# Minibinder recognition of a strand edge on biotin ligase

An exposed strand edge offers backbone hydrogen bonds, but water competes for them, and a binder must also fit the mix of polar and nonpolar groups around it. That was the problem posed by this site on biotin--[biotin carboxyl-carrier protein] ligase from Alphaproteobacteria. All structures and binding effects described here were computed, not measured.

Target sequence: MIEAGPRFEVVALGSVGSTNDEAHALARQGAADRTAVTAEEQLGGRGRRGRAWASPPGNLYLSAILRPSCPAGQAAQLSFIAALAVRDLVRRFLPDSVPVAVKWPNDVLVDGLKISGILLETGPVSGGDVEYVILGMGINLAHYPTDSERPATSLAAQGADPGVLAARDTLLQALGHWDSQWRTQGFPAIREAWLRDAIGLGAPIQVRLPDSTLEGVFADLDGDGALLLQQPDGRRRITAGDVFLAR

Starting 64-residue minibinder: MKYFVIYYKKGMSRKEIDKKVQKVKEAFKGEEIKIFASSYKDEESKKKEKKYWKKYLEELEKRR

Here is the predicted structure of the unmutated complex.
Amino acid sequence: MIEAGPRFEVVALGSVGSTNDEAHALARQGAADRTAVTAEEQLGGRGRRGRAWASPPGNLYLSAILRPSCPAGQAAQLSFIAALAVRDLVRRFLPDSVPVAVKWPNDVLVDGLKISGILLETGPVSGGDVEYVILGMGINLAHYPTDSERPATSLAAQGADPGVLAARDTLLQALGHWDSQWRTQGFPAIREAWLRDAIGLGAPIQVRLPDSTLEGVFADLDGDGALLLQQPDGRRRITAGDVFLAR
Amino acid sequence: MKYFVIYYKKGMSRKEIDKKVQKVKEAFKGEEIKIFASSYKDEESKKKEKKYWKKYLEELEKRR
Repeated sequence: MIEAGPRFEVVALGSVGSTNDEAHALARQGAADRTAVTAEEQLGGRGRRGRAWASPPGNLYLSAILRPSCPAGQAAQLSFIAALAVRDLVRRFLPDSVPVAVKWPNDVLVDGLKISGILLETGPVSGGDVEYVILGMGINLAHYPTDSERPATSLAAQGADPGVLAARDTLLQALGHWDSQWRTQGFPAIREAWLRDAIGLGAPIQVRLPDSTLEGVFADLDGDGALLLQQPDGRRRITAGDVFLAR
Repeated sequence: MKYFVIYYKKGMSRKEIDKKVQKVKEAFKGEEIKIFASSYKDEESKKKEKKYWKKYLEELEKRR
């Protein structure tokens, strides 16, 4: 069991457009650091780059409001703590024999299959710092999409049925732990933990960008969370994209 | 866009679920469809999952 971090205040909702939108509204109204917004379903759930996140009841939909008092670039590192928290959640309920990995930048894979979506959004910048961060997470518990670009799974498909509330509480405990580590020790501790379970580290990968695809070896994660891609003519820093294993 | 839900009993292999998905894809070839896999453990939970999915999909259509 991970040592518990600070507790989250939970705002549990029924049917919403998206928990990120609800969290933004609460944050603008002054909701405290470490407030978690959950919903039973989302009718307008979203993922990265405008993709829809289908959200019927049975999965976990949660957005954490965080107030880290840092620039937007540093706040982007919080997506790594979300990935670590989801990793810890799924490991809590699956046998040790089931492989769990993280894929840059923020995917969590169970037996090679995507189990979650993570969407970080920031509030306004004031004095160089973000006023808040909304850290959105959708975790597949009871159901998963079968026709997604990336093959997906759920905890149920892997044989586990913790229920939404137990999954929520486990996720928030893990998130509190990693948020506390990030605030006290900075990104180096997060980077070290993330790399331990990173898929593709040291191996050939492809990174798909909006207008191109890059190939190289996944050499390292930079000090700020950028992917370092080794190519014949040098090492390239990549700040956003989709990673695929070569072959 | 048409939505389909494959309801499968817990313990069904991924291969078996994928076969069911392929049958839906073939039956509706040429149409825009989305297919989800939703687990159940007994007939009561299957009814519950079907009710949740029906309500959710109806609400999505209204928000169109």

At the start, Ile35, Ala37 and Ser39 in the binder's second strand paired with the backbone of target Thr146, Tyr144 and Ala142. The binder's first helix reached target Leu113 and Tyr144, while its second helix lay across the target loops bearing Leu43 and Pro56. Each step mutated the best design so far and was compared with it.

## The paired strand and its flanking helices

Step 1 changed Arg14 to Gln in the binder's first helix and came out behind in the prediction. Arginine had rested against target Leu113 and Tyr144 and hydrogen-bonded to the Ala152 backbone. Glutamine stayed beside Leu113 and bonded instead to Tyr144, Thr153 and Gln158. These plausible new bonds did not explain the setback, and arginine was retained.

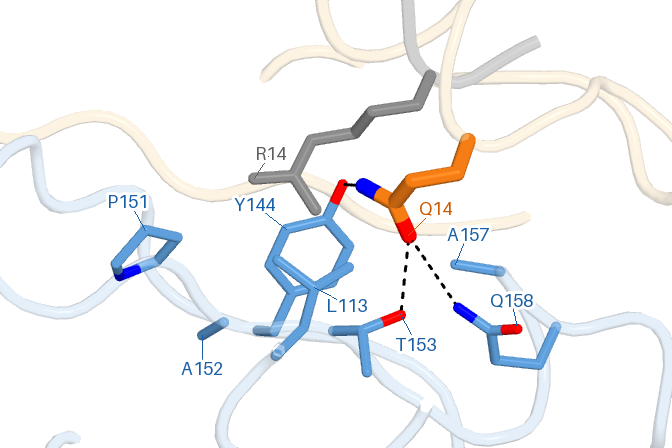
Arg14 to Gln, with the old side chain in gray, the new one in orange, and target residues including Leu113, Tyr144 and Gln158 in blue. The close-ups each come from a single predicted structure, whose polar contacts are dashed; the description keeps to bonds found in a majority of the models.

In step 2, Glu59 to Met in the second helix also came out behind and was dropped. Both side chains lay against target Leu43. Methionine would ordinarily suit a leucine neighbor, but it found no additional partner, and replacing a well-solvated charge may have carried a cost.

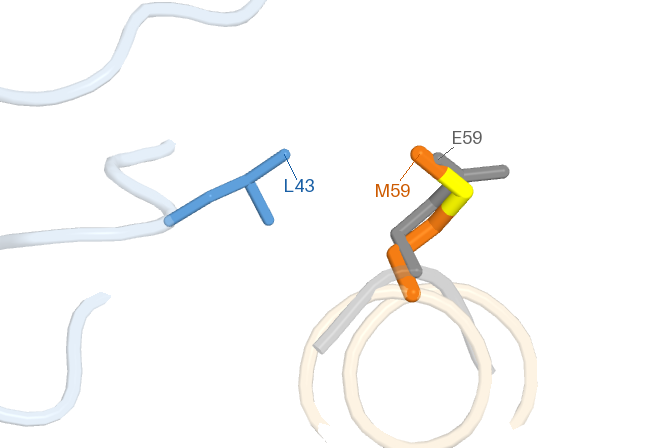
Glu59 to Met beside target Leu43.

Step 3 combined Ala37 to Met with Ser38 to Asn in the second strand, and the pair fell far behind in the prediction. Methionine added contact with target Thr146, and asparagine settled against His143. However, binder Ser39 lost its backbone pairing with target Ala142, and binder Arg14 let go of target Tyr144 and Ala152. The extra bulk may have unseated the strand, though neither mutation was tested alone. Both were discarded.

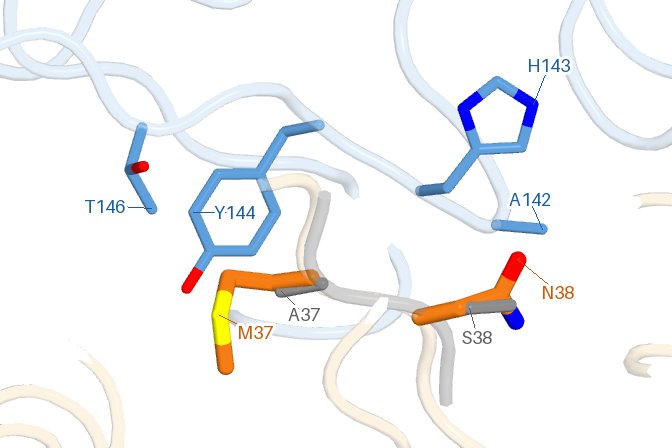
Ala37 to Met and Ser38 to Asn opposite target Ala142, His143, Tyr144 and Thr146.

Ile33 to Leu and Phe36 to Trp, on the same strand, put step 4 ahead in the prediction, and both were carried forward. Position 33 only grazed target Asp147 with either residue. At position 36, tryptophan kept phenylalanine's contacts with target Ala54 and Pro145 and extended to His143 and Tyr144. Binder Ser38 also gained a hydrogen bond to target His143. Wider coverage by the indole ring was the likelier cause, although this step did not isolate it.

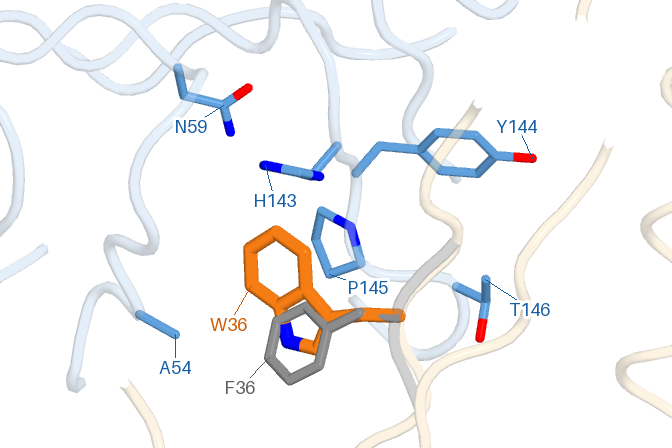
Phe36 to Trp among target Ala54, His143, Tyr144 and Pro145.

## The loops on either side of the strand

Step 5, Tyr56 to Phe in the second helix, came out behind in the prediction. The ring kept its contacts with target Glu41, Leu43, Ser55, Pro56 and Pro57, but the hydrogen bonds to the backbone of Gln42 and Ser55 disappeared. Since only a hydroxyl had been removed, those bonds probably mattered, and tyrosine stayed.

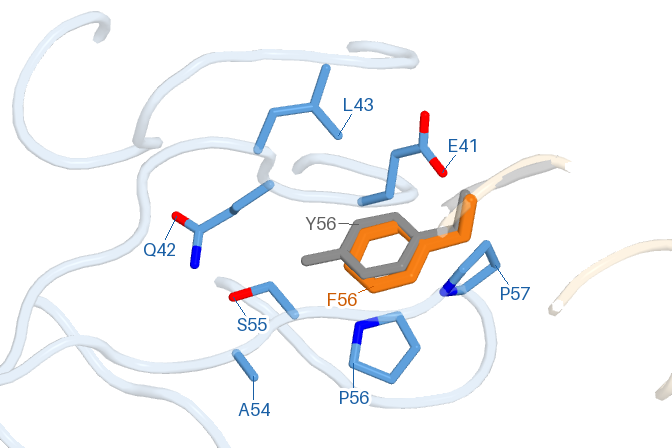
Tyr56 to Phe near target Gln42, Leu43, Ser55 and Pro56.

Step 6 made one mutation in each helix, Arg14 to Lys and Glu59 to Asp, and the prediction placed it behind. Lysine still met target Leu113 but lacked arginine's bond to the Ala152 backbone, while the shorter aspartate scarcely reached Leu43. Binder Tyr56 also lost its bond to target Gln42. Preserving charge apparently did not make up for altered reach and geometry, so neither mutation was kept.

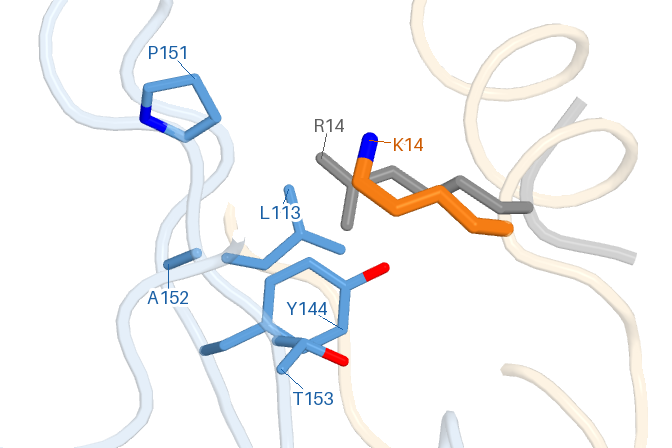
Arg14 to Lys near target Leu113, Tyr144 and Ala152.

With Lys10 to Phe, in the loop after the binder's first strand, step 7 came out ahead and became the best design so far. Lysine had formed a salt bridge with target Asp161 in the starting model, but by now it only leaned on Gly159. Phenylalanine spread across target Ala156, Gly159, Ala160 and Asp161. Small residues leave their backbone accessible, which probably gave the flat ring a good resting surface.

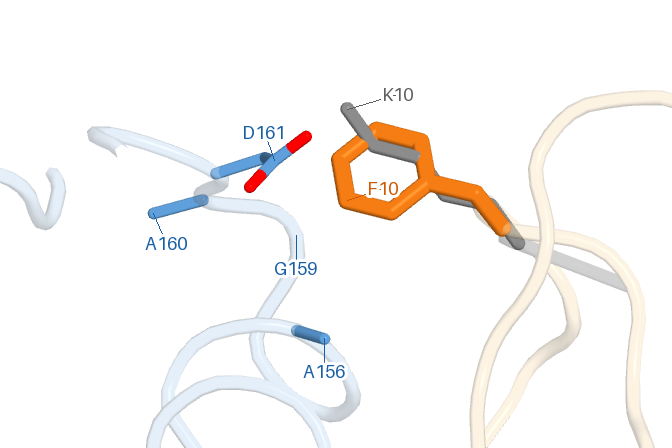
Lys10 to Phe against target Ala156, Gly159, Ala160 and Asp161.

## Side chains along the strand edge

Step 8 changed Val21 to Glu in the first helix and landed far behind in the prediction. Glutamate kept valine's contact with target Thr146 and even added a hydrogen bond to it. A likely explanation was that partly burying a carboxylate cost more in lost hydration than the bond returned. Valine remained.

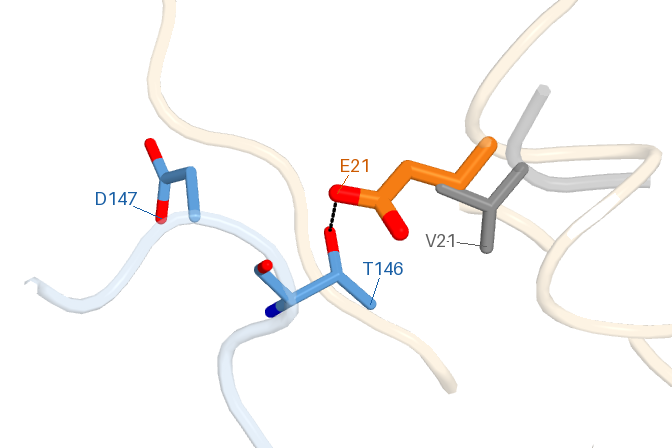
Val21 to Glu beside target Thr146 and Asp147.

The prediction put step 9, Trp36 to Leu in the second strand, far behind as well. In the best design so far, tryptophan spanned target Ala54, Pro56, His143, Tyr144 and Pro145, whereas leucine reached only Pro145. Binder Ser38 also lost hold of target His143. The position seemed to need a broad ring bridging both target segments, beyond simple hydrophobicity, and tryptophan was kept.

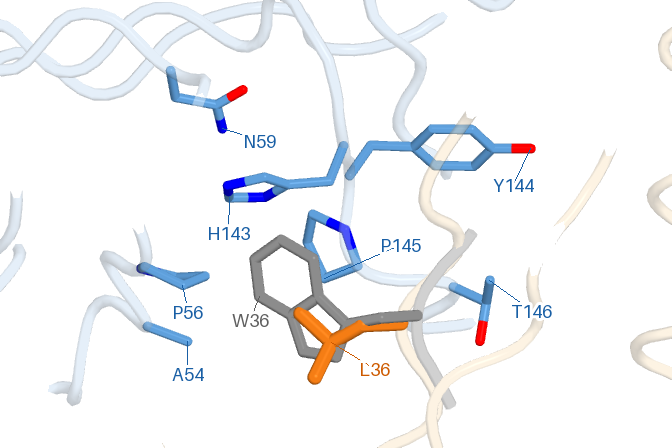
Trp36 to Leu among target Ala54, Pro56, His143 and Pro145.

Step 10 paired Val21 to Tyr in the first helix with Ser39 to Trp in the second strand, and it came out far behind. Valine had touched target Thr146, and serine had paired with the Ala142 backbone. The mutant could not be placed reliably on the target, so its contacts were unknown. Crowding by either large ring was possible, and neither was adopted.

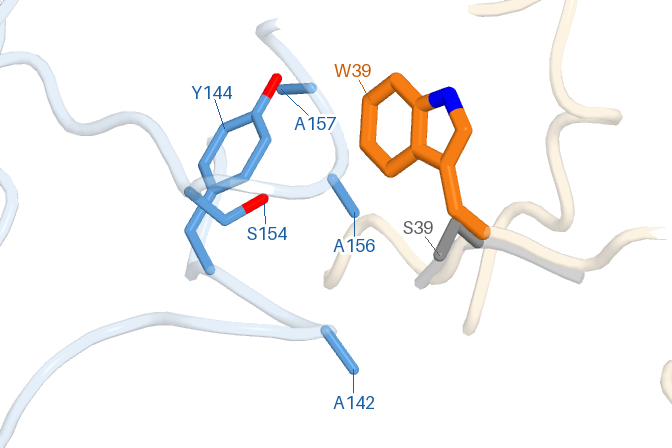
Ser39 to Trp with target Ala142, Tyr144, Ser154 and Ala157.

## Around the target's short helix and Leu43

In step 11, Phe10 to Met in the loop and Arg63 to Asn in the second helix left the design behind in the prediction. Methionine covered target Gly159 through Asp161 but missed Ala156. Asparagine hardly reached target Leu43, where arginine had supplied both packing and a hydrogen bond to the backbone. Either loss could have been responsible, and both mutations were dropped.

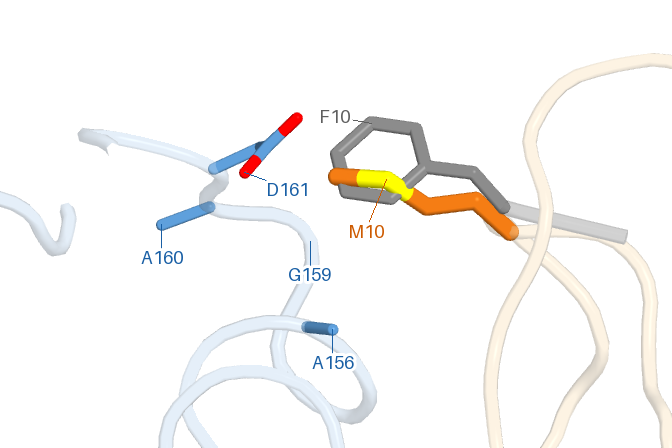
Phe10 to Met over target Ala156, Gly159, Ala160 and Asp161.

Step 12 combined Arg14 to Gln in the first helix with Ser38 to Gln in the second strand. It came out ahead in the prediction, and both were carried forward. Gln14 again bonded to target Tyr144, Thr153 and Gln158, suiting an amide that can both donate and accept hydrogen bonds. Gln38 lay against target His143 without serine's hydrogen bond, while binder Ser39 gained a side-chain bond to the target's Ala142 backbone. Because Gln14 alone had lost ground in step 1, the gain presumably involved Gln38 or the mutations adopted in between.

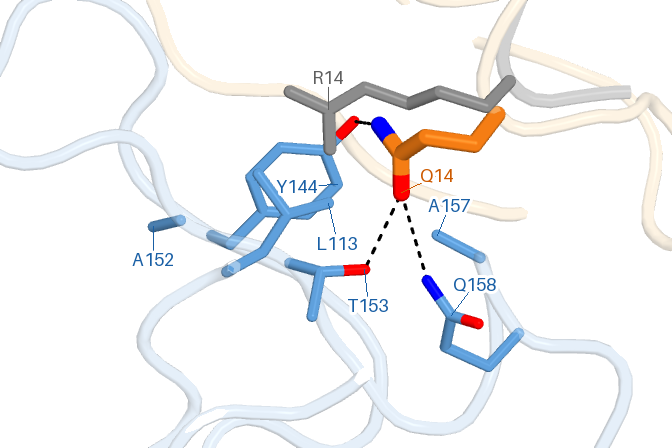
Arg14 to Gln among target Leu113, Tyr144, Thr153 and Gln158.

Lys25 to Glu in the first helix and Glu59 to Asp in the second left step 13 about level in the prediction. Position 25 went from brushing target Thr146 to having no lasting contact. Aspartate touched target Leu43 but sat near the like charge of Glu41. These effects may have been small or offsetting, and neither mutation was kept.

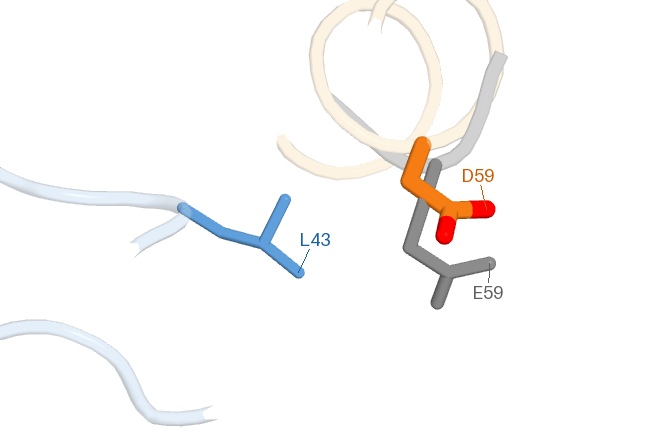
Glu59 to Asp beside target Leu43.

Step 14, Gln14 to Leu with Glu59 to Trp in the same two helices, came out far behind and was discarded. Leucine touched target Ala157 but gave up Leu113 and the hydrogen bonds to Tyr144, Thr153 and Gln158. Tryptophan made fuller contact with target Leu43 than glutamate had. Leaving polar target groups without a partner was a plausible cause, though tryptophan could have contributed, since methionine at position 59 had also done poorly.

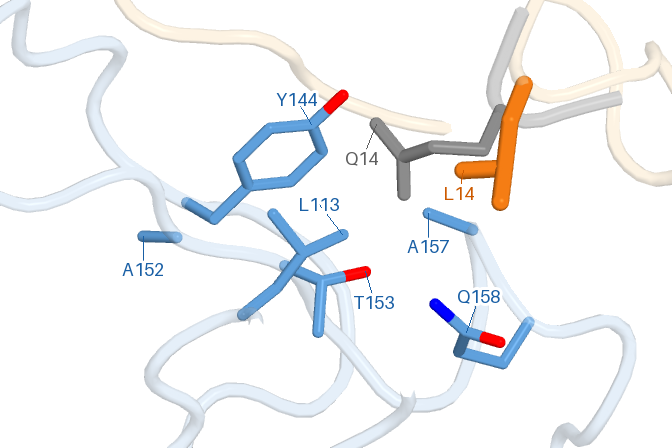
Gln14 to Leu near target Tyr144, Thr153, Ala157 and Gln158.

## Contacts from Ala157 across to Leu43

In step 15, Tyr8 to Phe in the first strand came out roughly even in the prediction, so tyrosine stayed. The hydrogen bond to the backbone of target Ala157 was lost, while the ring touched Ala156 as well as Ala157. Unlike the hydroxyl of binder Tyr56, this one appeared dispensable, perhaps because the added packing compensated.

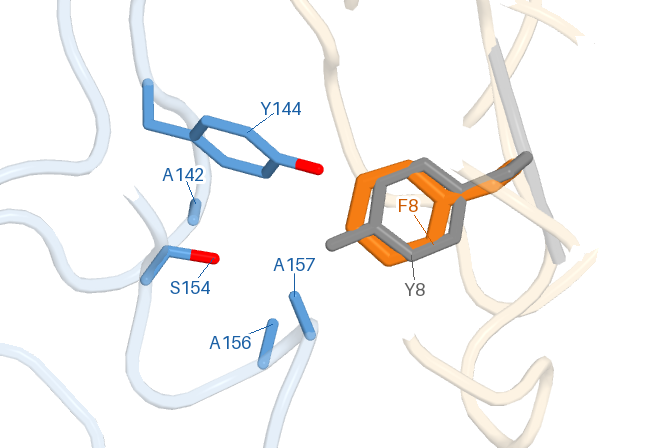
Tyr8 to Phe near target Ser154, Ala156 and Ala157.

Step 16 changed Gln38 to Ile in the second strand and fell behind in the prediction. Both residues contacted target His143, but binder Ser39 lost its backbone pairing with target Ala142, and binder Ile35 lost a hydrogen bond to target Thr146. Although other contacts formed nearby, isoleucine's branching close to the backbone may have shifted the strand unfavorably. Glutamine was retained.

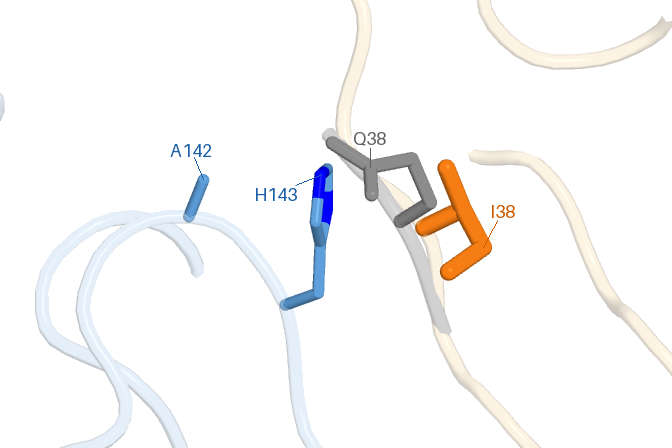
Gln38 to Ile opposite target Ala142 and His143.

The prediction was essentially unchanged by step 17, Leu33 to Phe in the second strand with Tyr52 to Phe in the second helix. Neither residue at position 33 held a persistent target contact, and either ring at position 52 rested on target Pro57. Contact with proline generally uses the aromatic face, which would explain why the hydroxyl seemed unnecessary. The mutations were not adopted.

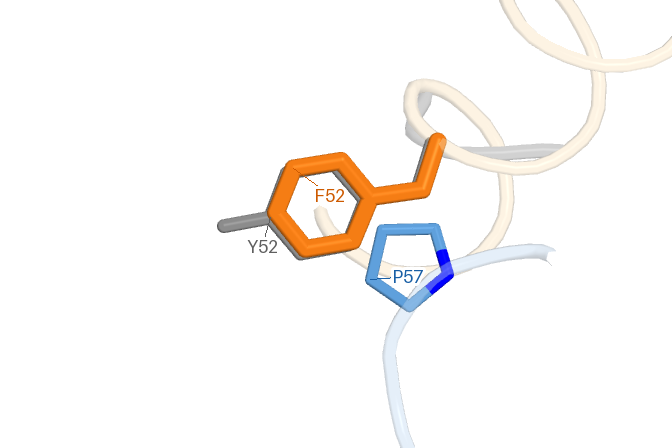
Tyr52 to Phe against target Pro57.

Step 18 introduced Glu59 to Ser and Arg63 to Lys near the end of the second helix and came out about level. Serine, like glutamate, only skimmed target Leu43, and lysine lost arginine's contact with it. A new salt bridge between binder Lys55 and target Glu41 may have offset that loss. Neither mutation was carried forward.

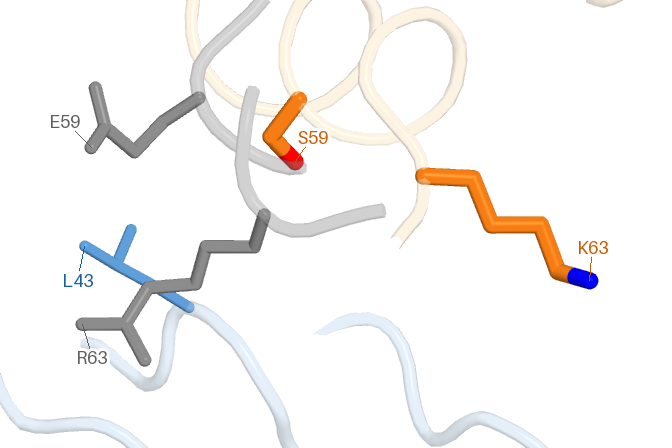
Arg63 to Lys and Glu59 to Ser near target Leu43, with the old binder overlaid on the new pose.

## The whole interface

The best design overall came from step 12 and stood far ahead of the start in the prediction, with a confidently modelled interface. It carried Lys10 to Phe, Arg14 to Gln, Ile33 to Leu, Phe36 to Trp and Ser38 to Gln.

Final sequence: MKYFVIYYKFGMSQKEIDKKVQKVKEAFKGEELKIWAQSYKDEESKKKEKKYWKKYLEELEKRR

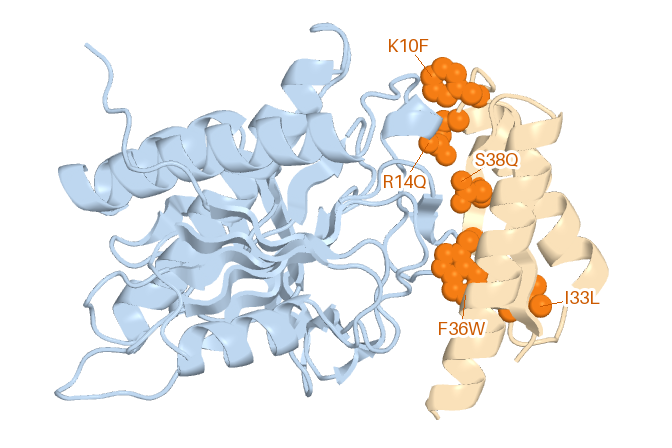
The final complex, with the target in pale blue, the binder in pale orange, and side chains that differ from the start as orange spheres.

The predictions favored a binder whose positions 35, 37 and 39 stayed paired with the target backbone, with aromatic side chains covering the adjacent surfaces. Tryptophan at 36 bridged target Ala54 and Pro145, phenylalanine at 10 covered the patch around target Gly159, and tyrosine at 56 offered its hydroxyl to the backbone of target Gln42 and Ser55. They also favored a small nonpolar residue at 21 and, in combination, glutamines at 14 and 38. Binder positions 25 and 33 and the hydroxyls at 8 and 52 appeared more forgiving.

The changes to avoid, according to the predictions, were a negative charge at 21, a smaller aliphatic residue at 36, isoleucine at 38 and loss of the hydroxyl at 56. Large hydrophobic residues at 59 brought no predicted benefit. Leucine at 14 and extra bulk at 21, 37 or 39 were also disfavored, although each was seen only alongside another mutation.